# Side-chain requirements of a minibinder against a YwqK family antitoxin

The binder covered a broad surface of β-strands and flanking loops, where aromatic and aliphatic side chains lay among charged ones. This surface belonged to a YwqK family antitoxin from an alphaproteobacterial toxin-antitoxin system, and the sequence used may represent one domain of it.

Target sequence: MKIKNLVFIILFLNSCSNEEVRQENLRYKEGIAYIIGTADPFTGKAISQKNGKFIITFENGLRDGKTERYWTNGRLRLREYYKLGKLDGLHEMFYANGQIEMKINYINDKITNTAEWYHSNGKLSKKSIYEDGKAISIECFDKLGTKYEPSKRGLCLN

Starting design, a helical minibinder of 87 residues: MKEVKELLKKAKELRKKYPDDLARQEAYLFEFFYDLVRLLLGEVIDSDDIDYFMDQVLEALDEGKDLEEIKEIYEKFKKKLEKKKKK

Co-folded model of the target and the binder:
């Protein structure tokens, strides 16, 4: 069996966005992902099971579509969306107990409107308002819901 | 020891790359540290322990504490995880 025929079959299947590879079988050249030993930018899903399931979706070697990461207990840890290698859509992180940790909206790598962080007990820990991609308002709340002042650098450390 | 240096290096890198996006800096730093902990200690079962440690590190950095003070925080964190780790 000739290697060229196998590569042709793989590339044909990739037009259906069904190719799955292990993340360790990717290499990056100038920020573009390739399967080791191939010349075409990767399209498909790159999966790791090393530290819980971790799935990255690629189009033409760039992150495009959904990225998901799971705790080893099978619960979602991270979900985010990319267009052409840039964050675009909802970025969510979750605690291992299933509670939302963080929600941030992005358009073309730029934060829009609000970003919210939560304590593992479900109470709000930080709310930020963004204008032109910069935080213009930061509110911090402790685990009891009591508002307090952010640090000098705008961090909520309680 | 190497872990704390890697964490600080990542924090500086993120600050340079995303100077106006504090939320991304924090999220990426937490994700980086989570991966680092799993490589060293296995799976961390209680994410509150991770959050507590990262909060203390971020506070220490904000207060200008030195590397040795941050290493002490990290060593306390490691001891807490080892007591909780299932055999």
């Amino acid at each position: 069996m000739k290697i060229k025929n196998l590569v042709f079959i793989i590339l044909f299947l990739n037009s259906c966005s069904n190719e799955e590879v292990r993340q360790e079988n990717l290499r990056y050249k100038e920020g573009i992902a390739y399967i080791i030993g191939t010349a075409d930018p990767f399209t498909g899903k790159a999966i790791s099971q090393k530290n819980g399931k971790f799935i990255i979706t690629f189009e033409n070697g760039l992150r495009d579509g959904k990225t998901e990461r799971y705790w080893t207990n099978g619960r979602l840890r991270l979900r985010e969306y990319y267009k052409l290698g840039k964050l675009d859509g909802l970025h969510e992180m979750f605690y291992a107990n299933g509670q939302i940790e963080m929600k941030i909206n992005y358009i073309n790598d730029k934060i829009t409107n609000t970003a919210e962080w939560y304590h593992s007990n479900g109470k709000l820990s930080k709310k930020s308002i963004y204008e032109d991609g910069k935080a213009i308002s930061i509110e911090c709340f402790d685990k009891l819901g009591t508002k307090y002042e952010p640090s000098k650098r705008g961090l909520c450390l309680n | 020891m190497k872990e704390v240096k890697e964490l600080l290096k990542k924090a500086k890198e993120l600050r340079k790359k995303y100077p106006d996006d504090l939320a991304r800096q924090e999220a990426y730093l937490f994700e980086f540290f989570y991966d680092l902990v799993r490589l060293l200690l296995g799976e961390v079962i209680d994410s509150d322990d991770i959050d507590y440690f990262m909060d203390q590190v971020l506070e220490a950095l904000d207060e200008g504490k030195d590397l040795e003070e941050i290493k002490e925080i990290y060593e306390k964190f490691k001891k807490k995880l080892e007591k909780k780790k299932k055999k």

All structures and binding effects described here were computed rather than measured. Residues belong to the binder unless assigned to the target.

## Trial 1: Arg24 to Lys

The first swap was Arg24 to Lys, in helix 2, and it was predicted to hurt binding. Arginine had formed a salt bridge with target Asp109 and a hydrogen bond to its backbone. The lysine variant could not be placed reliably, so its contacts were unknown, but a single amino group may have been unable to fill both roles. Arg24 stayed.

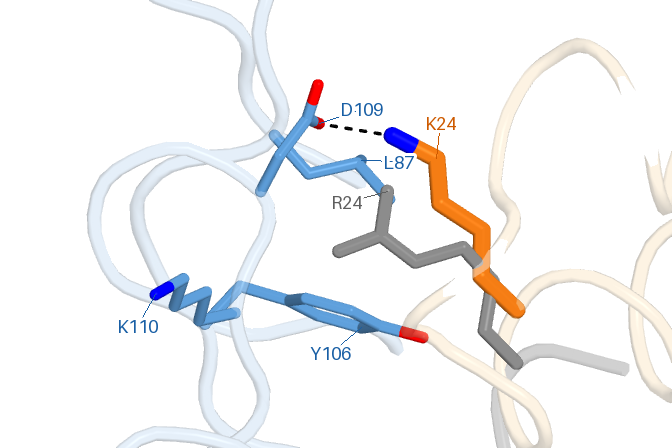
Arg24 to Lys near target Tyr106 and Asp109, with the old side chain in gray, the new in orange and target residues in blue. The close-ups each come from a single predicted structure, whose polar contacts are dashed; some don't hold up in repeat predictions, and the text doesn't count them.

## Trial 2: Ala23 to Asp

Ala23 to Asp, in helix 2, was examined next, and the prediction was stronger binding. Alanine had only grazed the target. Aspartate formed a salt bridge with target Lys126, hydrogen-bonded to target Trp117, Ser128 and Tyr130, and rested against target Ala115. This cluster of donors apparently suited a carboxylate well enough to outweigh a lost contact between Ala27 and target Met102. The swap was carried forward.

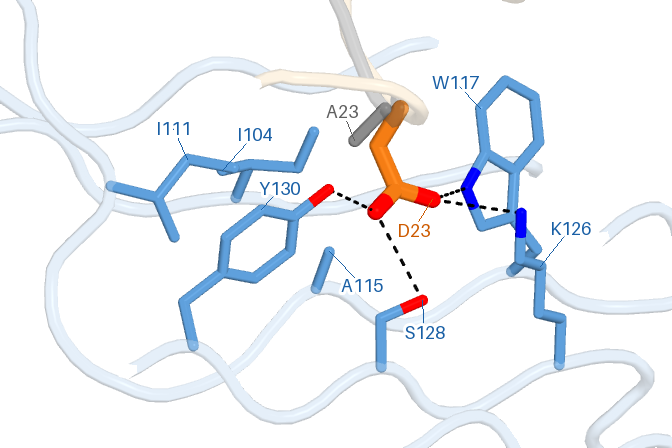
Ala23 to Asp among target Trp117, Lys126, Ser128 and Tyr130.

## Trial 3: Phe30 to Ile and Glu59 to Pro

With Phe30 to Ile in helix 2 and Glu59 to Pro in helix 3, predicted affinity rose sharply. Isoleucine kept phenylalanine's contact with target Met93 and added target Trp117, while proline lay against target Leu157 as glutamate had. Tyr34 gained contacts with target Asn51 and Arg69, although Glu26 and Asp48 lost polar links. Both new side chains plausibly suited their nonpolar neighbours, but neither could be credited alone. The pair joined Asp23 in the best design so far.

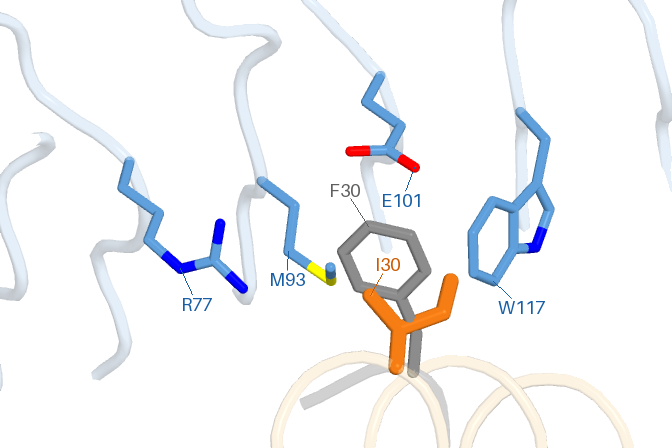
Phe30 to Ile beside target Met93 and Trp117.

## Trial 4: Arg38 to Ile and Asp55 to Tyr

This trial concerned Arg38 to Ile in helix 2 and Asp55 to Tyr in helix 3, which together hurt predicted binding badly. Isoleucine still touched target Asn51 but could not replace arginine's hydrogen bond to the backbone of target Lys50. Asp55 had lacked a steady partner, and tyrosine merely brushed target Leu157 and Asn158. Tyr34 also lost its recently gained contacts. Neither swap was kept.

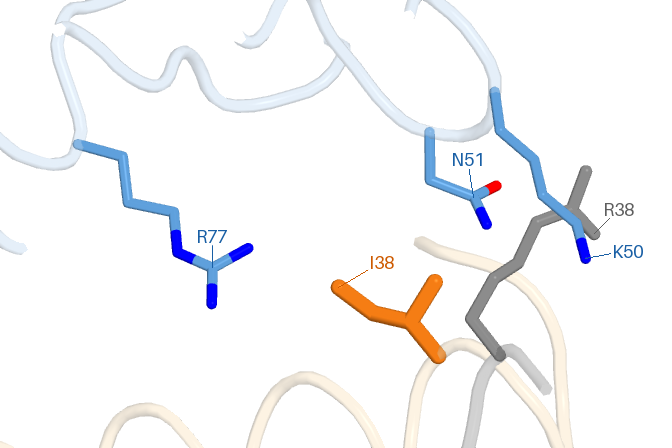
Arg38 to Ile beside target Lys50 and Asn51.

## Trial 5: Asp55 to Tyr and Asp62 to Ser

Asp55 to Tyr was examined with Asp62 to Ser, also in helix 3, and the prediction was much weaker binding. Asp62 had hydrogen-bonded to target Ser151 and lain against target Arg153 and Leu155. Serine kept the leucine contact and made a backbone hydrogen bond with the arginine, but lost target Ser151. Tyr55 settled against target Leu157 and Asn158, evidently without rescuing the pair, which was dropped.

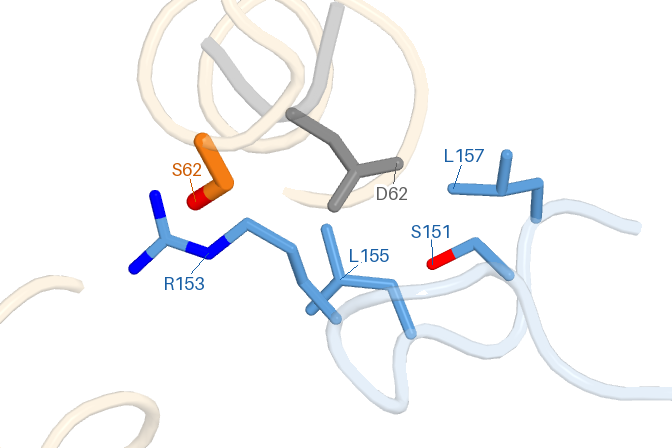
Asp62 to Ser near target Ser151, Arg153 and Leu155.

## Trial 6: Ile30 to Val

With Ile30 to Val introduced, computed affinity fell steeply. Valine, one carbon smaller, still reached target Met93 but no longer target Trp117. Phenylalanine had also missed that tryptophan, which suggested that shape mattered here as well as size. Isoleucine was retained.

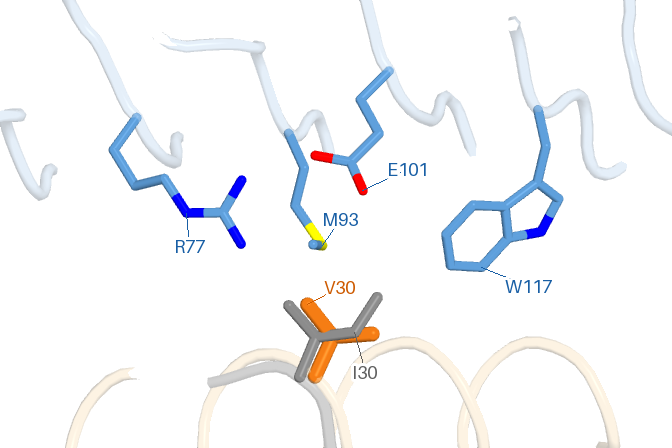
Ile30 to Val beside target Met93 and Trp117.

## Trial 7: Tyr34 to Arg

The next swap, Tyr34 to Arg in helix 2, was predicted to hurt binding severely. Tyrosine had hydrogen-bonded with target Asn51 and nestled among target Arg69, Trp71 and Arg77. Arginine kept only the tryptophan contact, while adding a salt bridge to target Glu101. An aromatic ring probably suited a site flanked by two arginines better than another positive charge did. Tyr34 stayed.

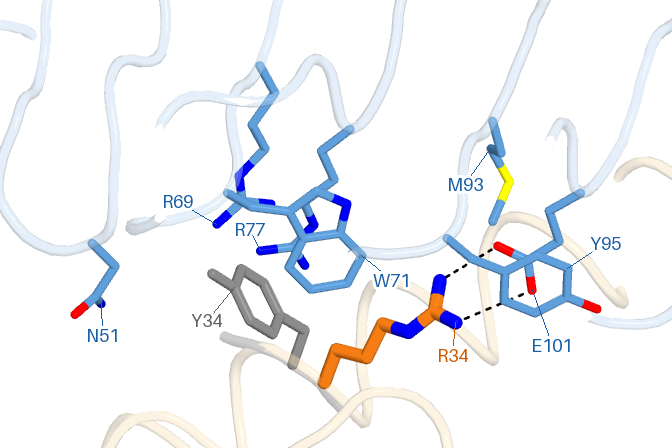
Tyr34 to Arg among target Asn51, Arg69, Trp71, Arg77 and Glu101.

## Trial 8: Arg15 to Tyr and Asp21 to Asn

For Arg15 to Tyr in helix 1 and Asp21 to Asn in the following loop, the prediction was greatly reduced binding. Tyrosine replaced a like-charge approach to target Arg153 with packing and a hydrogen bond. Asparagine stayed against target Ile111 but lost aspartate's hydrogen bond to target Tyr106, and Tyr34 lost contacts too. These losses may have outweighed the gain, and both swaps were discarded.

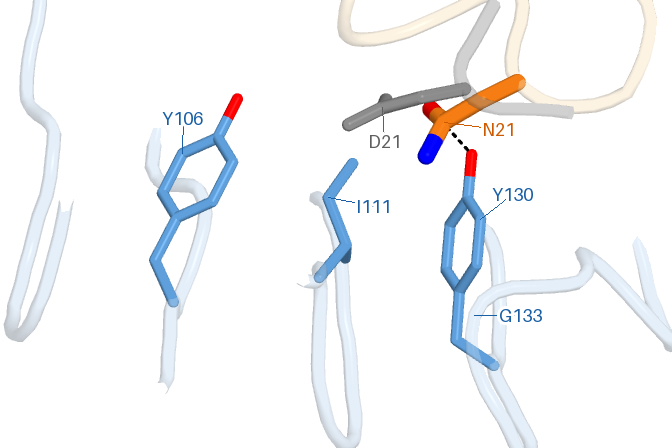
Asp21 to Asn near target Tyr106 and Ile111.

## Trial 9: Arg15 to Tyr

With Arg15 to Tyr introduced alone, modelled affinity fell. The like-charge pairing with target Arg153 disappeared, but this time tyrosine found no stable partner, and the local contacts did not explain the decline. The larger drop in trial 8 suggested that Asn21 had carried an additional cost. Arg15 was retained.

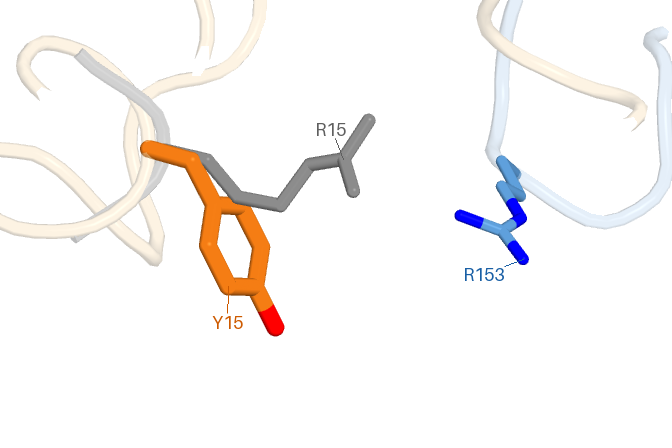
Arg15 to Tyr near target Arg153.

## Trial 10: Asp55 to Tyr and Ile70 to Val

This trial paired Asp55 to Tyr with Ile70 to Val, in helix 4, and predicted binding suffered greatly. Tyr55 again lay against target Leu157 and Asn158, while neither residue at position 70 engaged the target steadily. Elsewhere, Asp21 lost contact with target Ile111. Tyr55 had now fared poorly in three pairings, although its own effect was not isolated. The pair was dropped.

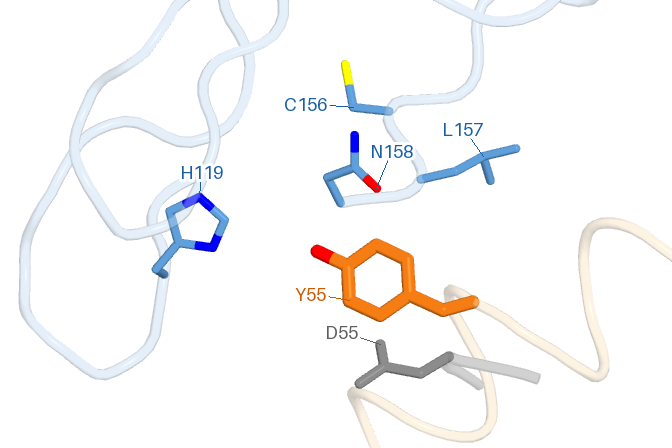
Asp55 to Tyr near target Leu157 and Asn158.

## Trial 11: Leu39 to Glu and Asp62 to Ser

Leu39 to Glu, in helix 2, was examined with Asp62 to Ser, and the prediction was far weaker binding. Position 39 had no lasting target contact in either form. Ser62 touched target Arg153 but lost target Ser151 and Leu155, possibly loosening the hold on that loop. Neither swap was adopted.

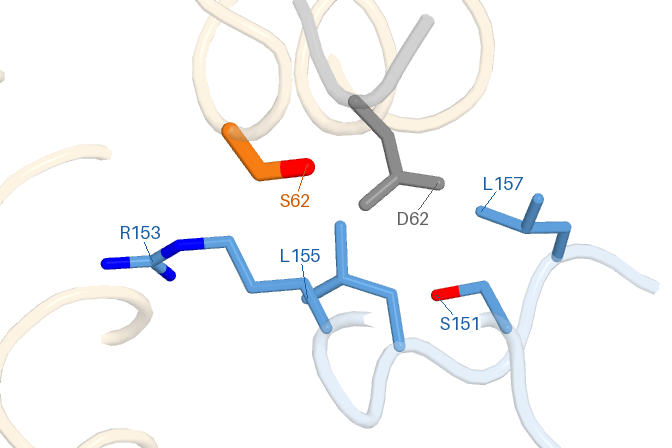
Asp62 to Ser beside target Ser151, Arg153 and Leu155.

## Trial 12: Tyr52 to Lys

With Tyr52 to Lys introduced in helix 3, predicted affinity fell sharply. Neither side chain contacted the target consistently, so direct contacts offered no explanation. Leu22 lost target Gly154 and Tyr34 lost a backbone hydrogen bond to target Asn51, but these shifts recurred in many unrelated variants. Tyr52, which may have supported the binder's own fold, was kept.

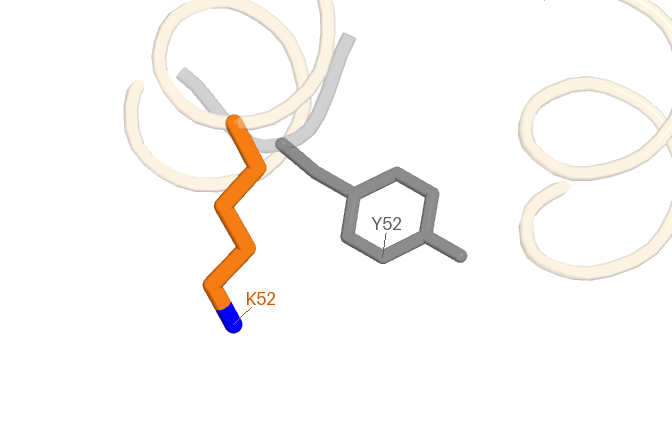
Tyr52 to Lys, with no target residue near enough to be drawn.

## Trial 13: Asp62 to Ser

Asp62 to Ser was then taken alone, and it hurt predicted binding severely. Serine kept the hydrogen bond to target Ser151 but lost the packing against target Arg153 and Leu155. In none of its three trials had it engaged all three residues, and aspartate's charge may also have suited the nearby arginine. This swap could therefore have accounted for much of the decline in trials 5 and 11. Asp62 stayed.

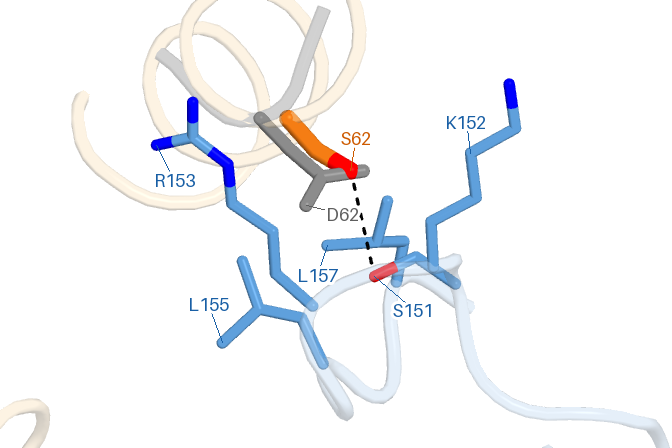
Asp62 to Ser near target Ser151, Lys152, Arg153 and Leu155.

## Trial 14: Arg38 to Ile and Asp51 to Asn

For Arg38 to Ile with Asp51 to Asn, the latter in helix 3, the prediction was much reduced binding. Asparagine removed a negative charge near target Glu101 and rested against target Tyr95. Isoleucine touched target Asn51 and Trp71 but again gave up the hydrogen bond to target Lys50, one possible cause of the decline. Both swaps were set aside.

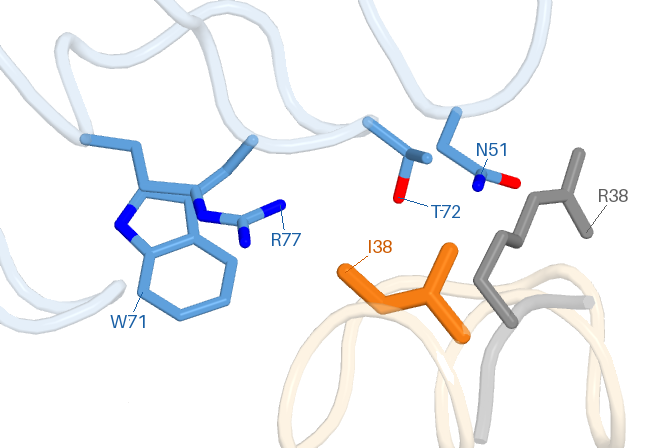
Arg38 to Ile near target Asn51 and Trp71, with the old binder superimposed on the new pose.

## Trial 15: Arg38 to Ile and Met54 to Lys

With Arg38 to Ile and Met54 to Lys introduced, computed affinity fell steeply. In helix 3, where methionine had lacked a steady partner, lysine gained a hydrogen bond to target Tyr95 and a salt bridge with target Glu101. Ile38 retained only the contact with target Asn51. Every Ile38 variant had lost the bond to target Lys50 and fared poorly, which implicated that swap without isolating it. The pair was not kept.

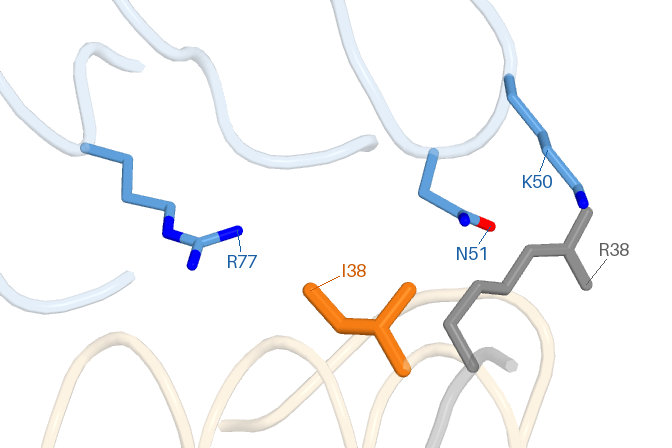
Arg38 to Ile beside target Lys50, Asn51 and Arg77.

## The best design and the preferences of the target

The best design overall came from trial 3 and carried Ala23 to Asp, Phe30 to Ile and Glu59 to Pro. It was predicted to bind far better than the starting design, and its interface was modelled with confidence.

Final sequence: MKEVKELLKKAKELRKKYPDDLDRQEAYLIEFFYDLVRLLLGEVIDSDDIDYFMDQVLPALDEGKDLEEIKEIYEKFKKKLEKKKKK

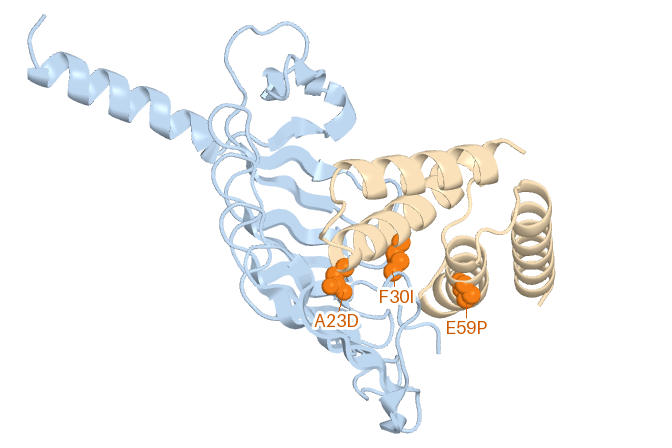
The final complex, with the target in pale blue, the binder in pale orange and side chains that differ from the start as orange spheres.

The predictions favored an interface carried mainly by helix 2. They favored a carboxylate at position 23 facing target Lys126, Trp117 and Tyr130, and arginine at 24 against target Asp109. Further along, they preferred isoleucine at 30, spanning target Met93 and Trp117, and tyrosine at 34 among target Asn51, Arg69, Trp71 and Arg77. In helix 3, aspartate at 62 held the target loop around Arg153. Support for Asp21, Arg38 and Pro59 came only from paired swaps.

The predictions disfavored shortening the side chains at 24, 30 and 62, placing arginine at 34, and introducing Tyr15 or Lys52. Combinations containing Ile38 or Tyr55 also fared poorly. A new salt bridge or the removal of a like-charge pairing did not ensure better predicted binding when established hydrogen bonds and packing were lost.